# Tuning a Helical Minibinder on the Mediator Subunit 20 Surface

## The surface to be covered

The target is Mediator of RNA polymerase II transcription subunit 20 from the Chlorella clade, part of the complex that relays signals from transcription factors to the polymerase. The binder covers a patch built from one helix, Asp97 to Leu105, and neighboring strands and loops. Much of it is greasy: Leu83, Leu92, Met98, Phe101, Leu102, Leu105 and Phe108. Polar and charged groups interrupt the grease, notably Arg48, Ser68, Ser85, Asp97 and Arg104.

Target sequence: MGVHLLLYWTAADGAARREAYDALSDAILCLGSSSSSRWTAQAAALRRVQAAAADDLPSVRAAGSEVSLHRVSLSDEPDQLFLLSRAARQVLQAGADMQAFLDRLALFKARGSVQLEGVQHAVGDFRISLARAVQAPQQNFLGLAVDLCYQPLDDAALAGPMLQDLAEVLQEAAEAAGGKLRRVAEGTSAFQLPPVFGPRHRAAQHVQLMAQLQEQAG

The binder is a 66-residue minibinder. Its helix 1 supplies most of the contacts, and a short loop leads into helix 2, which adds more.

Starting binder sequence: MSDEEIKDVEFYINFIQLLKILLKEDGDKDAKDYQKLLRFVRKNYPRLYKSATPEQRKKMEEIKDL

The predicted pose of the binder on its target:
Amino acid sequence: MGVHLLLYWTAADGAARREAYDALSDAILCLGSSSSSRWTAQAAALRRVQAAAADDLPSVRAAGSEVSLHRVSLSDEPDQLFLLSRAARQVLQAGADMQAFLDRLALFKARGSVQLEGVQHAVGDFRISLARAVQAPQQNFLGLAVDLCYQPLDDAALAGPMLQDLAEVLQEAAEAAGGKLRRVAEGTSAFQLPPVFGPRHRAAQHVQLMAQLQEQAG
Amino acid sequence: MSDEEIKDVEFYINFIQLLKILLKEDGDKDAKDYQKLLRFVRKNYPRLYKSATPEQRKKMEEIKDL
Repeated sequence: MGVHLLLYWTAADGAARREAYDALSDAILCLGSSSSSRWTAQAAALRRVQAAAADDLPSVRAAGSEVSLHRVSLSDEPDQLFLLSRAARQVLQAGADMQAFLDRLALFKARGSVQLEGVQHAVGDFRISLARAVQAPQQNFLGLAVDLCYQPLDDAALAGPMLQDLAEVLQEAAEAAGGKLRRVAEGTSAFQLPPVFGPRHRAAQHVQLMAQLQEQAG
Repeated sequence: MSDEEIKDVEFYINFIQLLKILLKEDGDKDAKDYQKLLRFVRKNYPRLYKSATPEQRKKMEEIKDL
């Protein structure tokens, strides 16, 4: 429930990541964190599992034949799995039992994933999550992610200015430690999404976050 | 699949939606992997349709694009 704004931070030289994390964490605490809990998220790009004999087949020669399916899971959307297809422009929201089913079929393997590990804070009507982002399985640091949620509304036009004001407070803290929080580019044009903000919008934000973090690591 | 039973009509509906996404992604309905999924769908559809609510039946009919 609520409207979300997803932000990310990368270091220009990579020297200030702990200082940036601490500055953001301190800013969230100063805003009045009343509780906190572990918060995690994962976005993975999936590829088809193929037999070795297929290396000589037309699929090797076909440009753009690679599957562009993504999988997202969020600890604050429990028992949910999101599958996103750019080709179909669709976001499927399914139960967590779909993950076990996919694993048994063995049709796909993760090509790589971005894992977020951090803390979600309750600050009045907001939920603010701060996490480290790493590239799995290598565990390379990619940056920081900040999720801002205004819980009472699902109307993005009303919640957006409040979320933007909060983002600016946190950006000031990040700038003091070196770097800038950037808004994850809106991915709604890539997917058919409902007009009212919901969990499928969040999944799209996380696929876009993955792309932007991996591009910056370059 | 080793387990032929689907315990939940809602899981089945999500599974068919996944199948439609995969068919659009790959475009090859005759691929071995998709044929296994299509057989699973065809085998379970009549039983689950009988158990489904009217709302679920409407969803199942809308996504019966094998």

Structures and binding outcomes here are all computed predictions; nothing has been measured in the laboratory.

## The N-terminus and the far end of helix 1

The first variant carries two substitutions, glutamine in place of Met1 and phenylalanine in place of Leu22. It is less likely to bind, by the model, so the parent sequence stays. In the parent, Met1 packs against target Phe101 and Leu105, and Leu22 against target Phe108. The variant has no reliably placed interface, so new contacts can't be read. Glutamine is a polar replacement for a greasy residue and phenylalanine a bulkier one; either may be at fault.

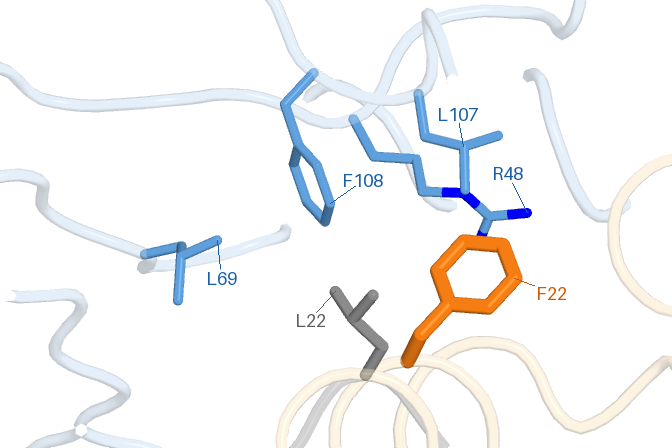
Phenylalanine in place of Leu22 (old side chain gray, new one orange) near target Arg48, Leu69, Leu107 and Phe108 (blue). In every panel, a dashed line is a polar contact in that particular model; the discussion ignores those that don't recur across predictions.

Next come threonine in place of Asp26, at the end of helix 1, and proline in place of Lys32, at the start of helix 2. The pair is expected to help, and becomes the new parent sequence. Asp26 had a salt bridge with target Arg48; Thr26 merely rests against that arginine. Position 32 touches nothing before or after. Elsewhere, binder Glu25 gains a hydrogen bond to target Ser68, while Gln17 and Leu18 each lose a leucine contact. The contacts don't clearly explain the gain, though rigid proline may steady the start of helix 2.

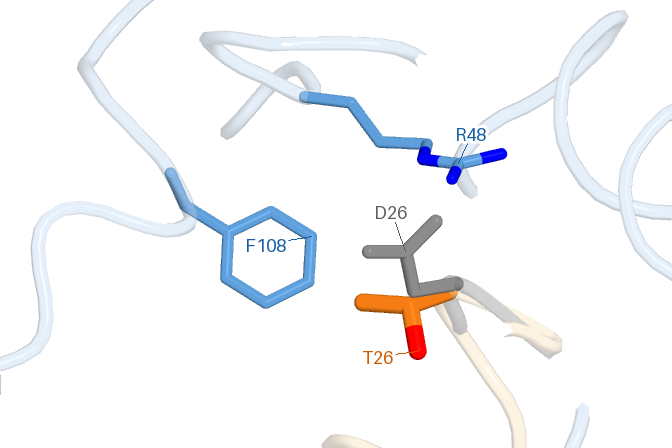
Threonine in place of Asp26, with the old binder laid onto the new pose, near target Arg48 and Phe108.

## Helix 2 and the middle of helix 1

Isoleucine in place of Leu37, on helix 2, leaves predicted binding about the same, and the parent sequence is kept. Leu37 only grazes target Leu105, whereas Ile37 sits firmly against it. The two side chains are equal in size and equally greasy, which probably accounts for the small effect.

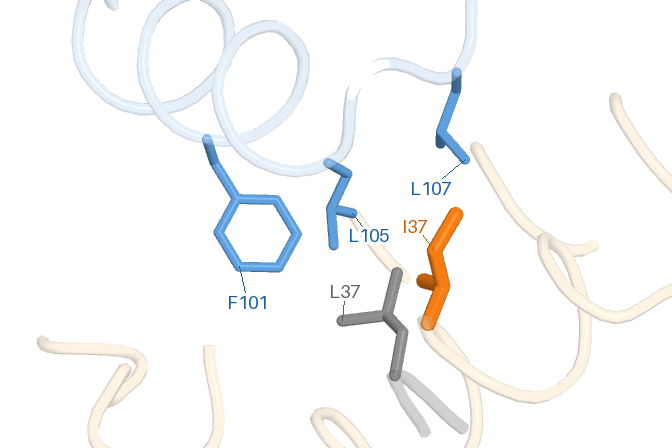
Isoleucine in place of Leu37 near target Phe101, Leu105 and Leu107.

Two helix 1 substitutions follow together: valine in place of Leu18 and histidine in place of Ile21. The result is a predicted loss, and the parent sequence remains. Leu18 had packed on target Leu102, and Ile21 on target Ser85 and Leu92; with both changed, the model offers no dependable pose. Valine is smaller and histidine more polar, so both plausibly weaken a greasy contact, but the pair can't be separated.

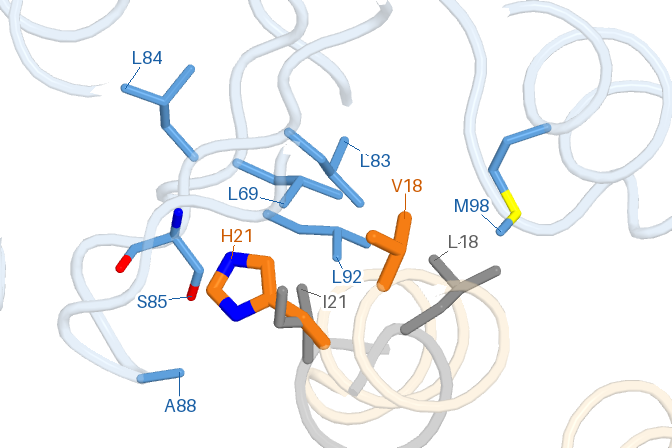
Valine in place of Leu18 and histidine in place of Ile21, laid onto the earlier pose, near target residues including Leu83, Ser85, Leu92 and Met98.

Another pair puts arginine in place of Glu25, on helix 1, and tyrosine in place of Leu37, on helix 2. This variant is much less likely to bind, by the model, and is not carried forward. Glu25 had hydrogen-bonded to target Ser68 and Ser85; Leu37 had made only slight contact with Leu105. Neither new side chain can be placed with confidence. Arginine reverses the charge at position 25, a likely contributor, although tyrosine may share the blame.

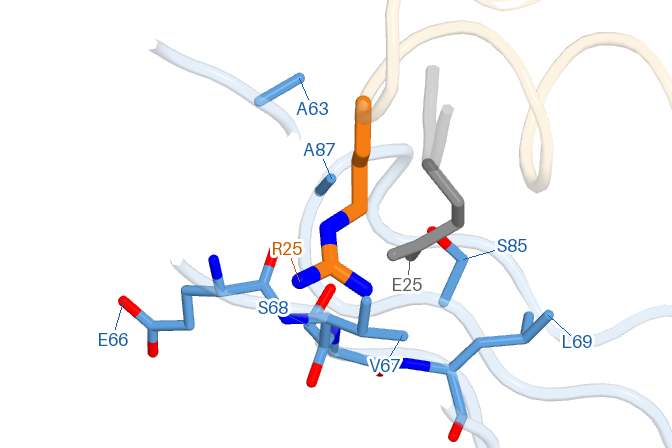
Arginine in place of Glu25, laid onto the earlier pose, near target residues including Glu66, Ser68, Leu69 and Ser85.

## The front of helix 1, over Leu92 and Phe101

Alanine in place of Asn14 makes almost no difference to predicted binding, so the parent sequence stays. Asn14 packs on target Leu92; Ala14 just brushes Leu92, Ala94 and Met98. Binder Gln17 picks up contact with Leu92, and Leu22 now touches Arg48, which may offset the smaller side chain.

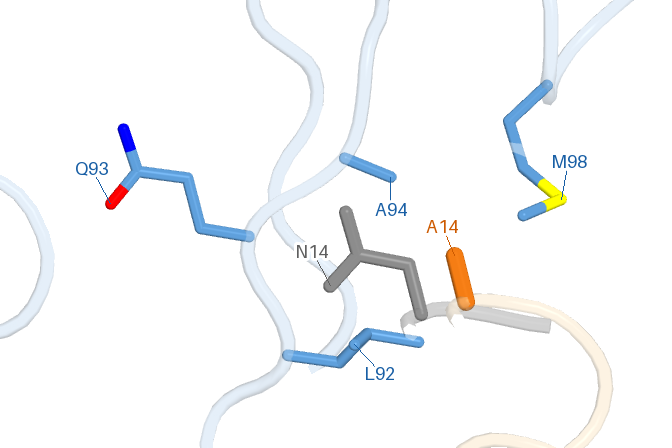
Alanine in place of Asn14 near target Leu92, Gln93, Ala94 and Met98.

One position along, alanine in place of Phe15 brings a large predicted gain and becomes the parent sequence. Phe15 had packed on target Phe101, yet Ala15 has only a faint contact with Met98. Counting contacts would therefore suggest the opposite result. One inference is that the bulky aromatic ring fitted poorly here and a small residue relieves the strain.

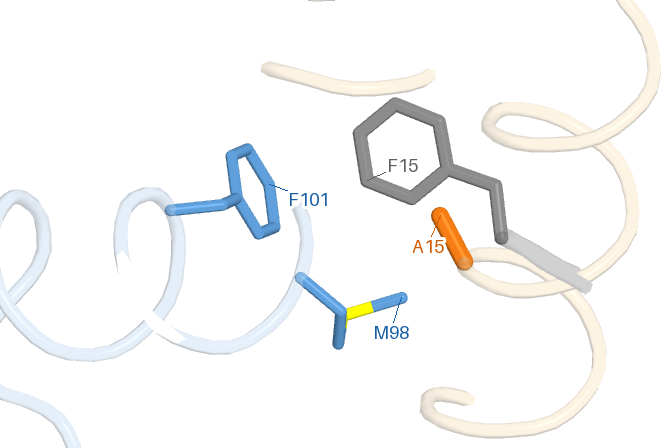
Alanine in place of Phe15 near target Met98 and Phe101.

## The back of helix 1, facing the strands

Tyrosine in place of Ile21 is expected to hurt badly, and the parent sequence holds. Ile21 had packed on target Ser85; the tyrosine variant yields no trustworthy interface. Tyrosine is larger than isoleucine and carries a polar hydroxyl, so it probably does not suit the space facing the strands. Here the substitution stands alone, so the loss belongs to it.

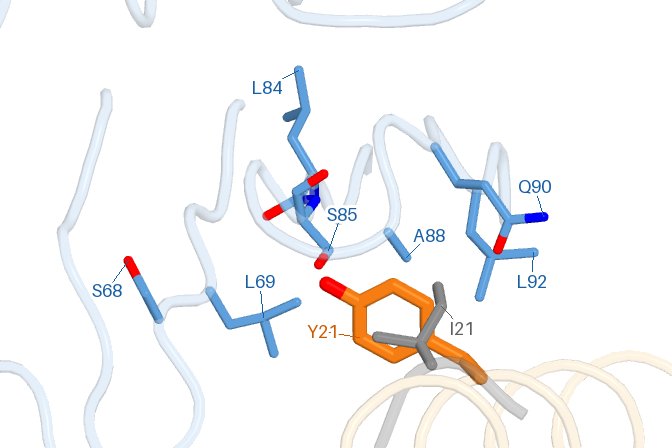
Tyrosine in place of Ile21 near target residues including Ser68, Leu69, Ser85, Gln90 and Leu92.

At position 22, isoleucine in place of leucine is less likely to bind, by the model, and is set aside. Leu22 had packed on target Phe108; Ile22 keeps that contact and adds Leu107. The local contacts don't explain the loss, though nearby Ile21 gives up Ser85 and Glu25 gives up Ala87.

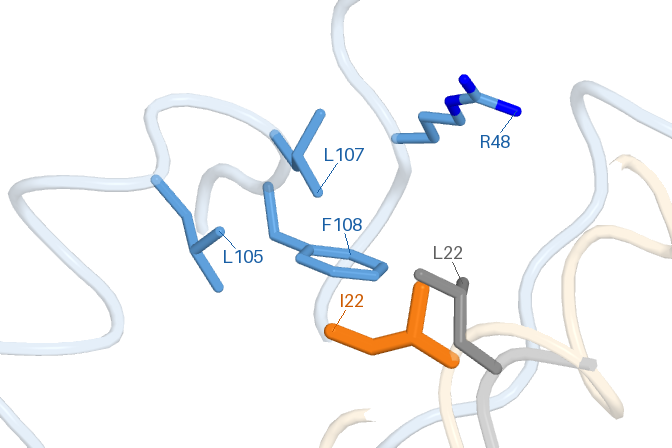
Isoleucine in place of Leu22 near target Arg48, Leu105, Leu107 and Phe108.

Methionine in place of the same Leu22 is more likely to bind, by the model, and is carried forward. Met22 still packs on target Phe108 and now also on Arg48, to which its backbone makes a hydrogen bond. Methionine's longer, flexible, greasy chain plausibly helps it cover both residues.

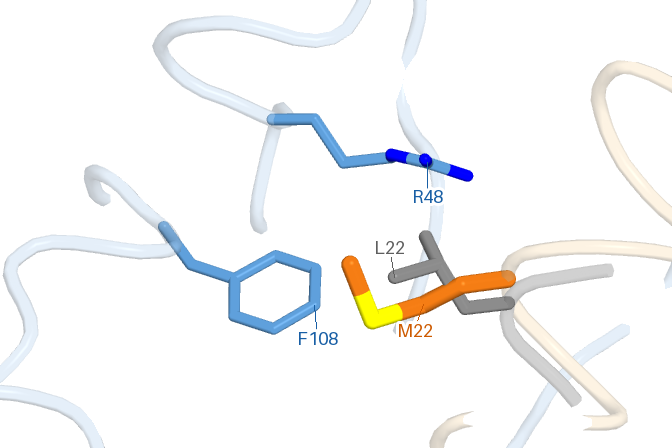
Methionine in place of Leu22 near target Arg48 and Phe108.

## Both helices over the target helix

Leucine in place of Phe11, on helix 1, is paired with glutamate in place of Phe40, on helix 2. Together they give a predicted gain and form the new parent sequence. Leu11 keeps all three of Phe11's partners: target Asp97, Met98 and Phe101. Glu40 keeps Phe101 and Leu105 and adds a salt bridge with Arg104. That new charge pairing is a reasonable explanation, but the two effects aren't separated.

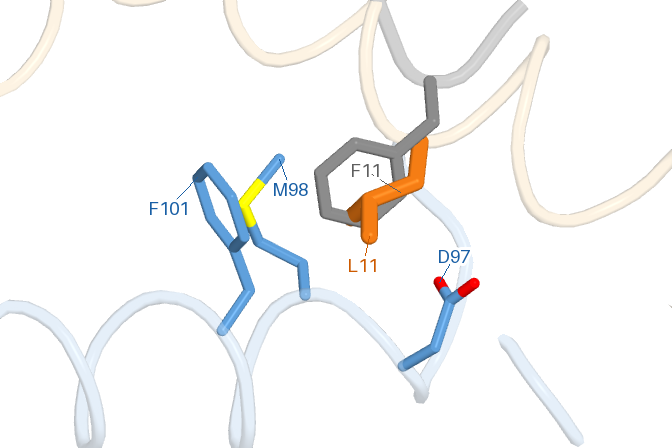
Leucine in place of Phe11 near target Asp97, Met98 and Phe101.

## Around Arg48 and the connecting loop

Tryptophan in place of Asp33, near the start of helix 2, is expected to hurt, so the parent sequence is unchanged. Asp33 had formed a salt bridge with target Arg48, shared a backbone-to-backbone hydrogen bond with Gln50, and packed on Gln50 and Ala51. Trp33 packs only on Arg48. Having no negative charge, it cannot replace the salt bridge, which likely matters.

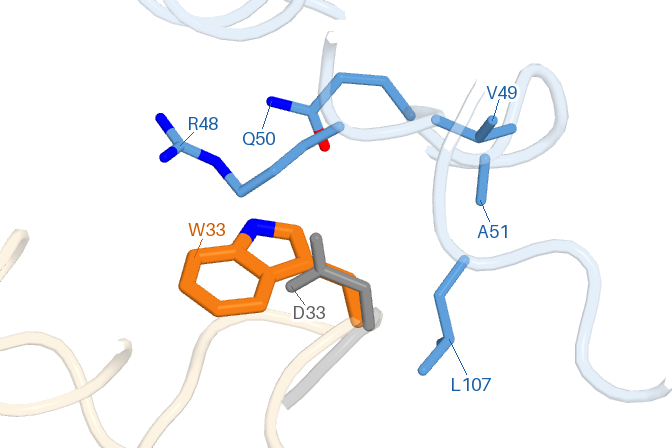
Tryptophan in place of Asp33 near target Arg48, Val49, Gln50, Ala51 and Leu107.

Leucine in place of Asp28, in the loop, comes with glutamine in place of Glu40. The double variant shows a large predicted loss and is dropped. Asp28 had hardly met target Ala51, while Leu28 packs on Ser59 and Val60. Gln40 only skims Phe101 and Leu105 and has no salt bridge with Arg104. Glutamine is close to glutamate in size but uncharged, so the lost charge may be part of the answer; the share due to Leu28 is unknown.

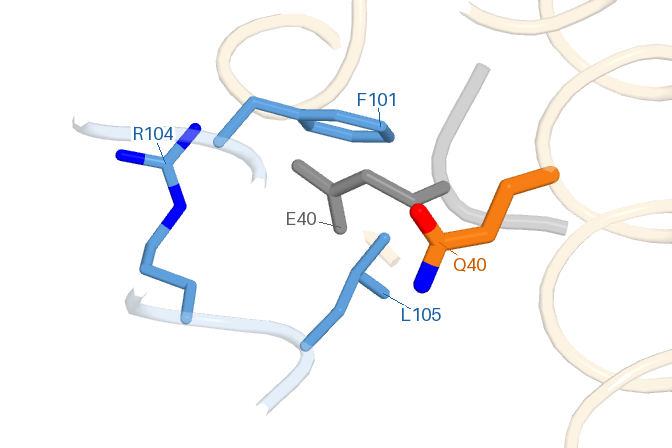
Glutamine in place of Glu40 near target Phe101, Arg104 and Leu105.

## The opening turns of helix 1

Asparagine in place of Tyr12 leaves predicted binding essentially unchanged, and the parent sequence stays. Tyr12 packs on target Phe101; Asn12 has no lasting contact. Binder Leu18 gains Met98, which might compensate for the missing aromatic ring.

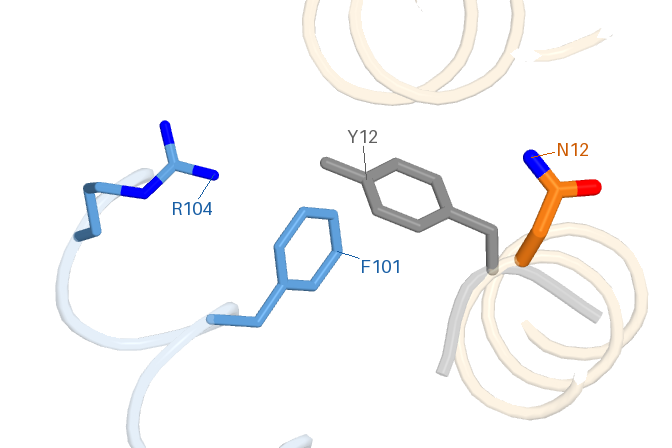
Asparagine in place of Tyr12 near target Phe101 and Arg104.

Glutamate in place of Asp3 joins glutamine in place of Glu4. This variant is more likely to bind, by the model, and becomes the parent sequence. None of these side chains, old or new, touches the target. Leu18 gains contact with target Leu83, but nothing shows how such distant changes would cause that, so the gain remains unexplained.

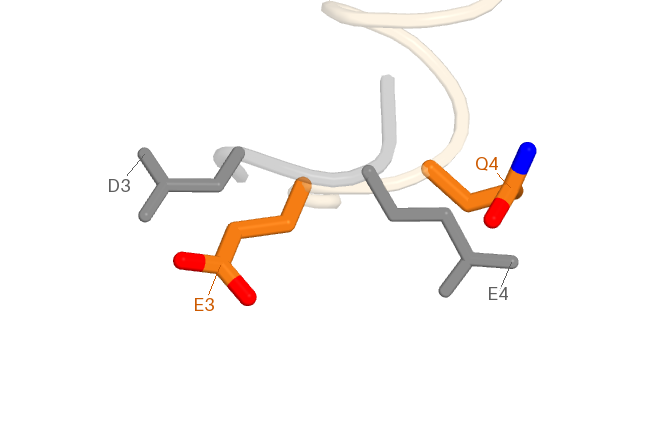
Glutamate in place of Asp3 and glutamine in place of Glu4, with no target residue close enough to be drawn.

This last parent sequence is the best design overall, with a large predicted gain over the starting binder.

Final binder sequence: MSEQEIKDVELYINAIQLLKIMLKETGDKDAPDYQKLLREVRKNYPRLYKSATPEQRKKMEEIKDL

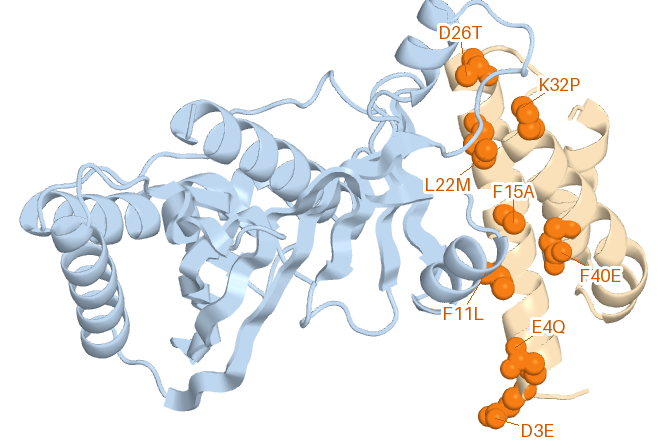
The whole final complex, with the target pale blue, the binder pale orange and the side chains that differ from the start shown as orange spheres.

## What this surface wants from a binder

The predictions favor a greasy face on helix 1 with carefully chosen sizes. Position 11 can be leucine, which keeps the contacts with target Asp97, Met98 and Phe101. Position 15 favors small alanine over phenylalanine, the clearest single lesson here. Position 21 favors isoleucine over tyrosine, and leucine looks sensible at 18, though valine was tried there only alongside histidine at 21. Position 22 favors methionine, which spans Arg48 and Phe108; isoleucine does worse, and phenylalanine was seen only in a losing pair.

Charge should answer charge. Aspartate at 33 is favored beside target Arg48, and glutamate at 25 also pairs with that arginine in the final model while hydrogen-bonding to Ser68 and Ser85. Glutamate at 40 suits Arg104. The evidence at 25 and 40 comes from paired substitutions, so it is suggestive only.

Other positions are more forgiving: asparagine or alanine at 14, tyrosine or asparagine at 12, and leucine or isoleucine at 37 are predicted to perform alike. What to avoid is oversized aromatics at 15 and 21, loss of the negative charge at 33 and, more tentatively, a positive charge at 25. Finally, extra contacts alone are a poor guide: removing Phe15's packing is expected to help, while isoleucine at 22 gains a neighbor and is expected to hurt.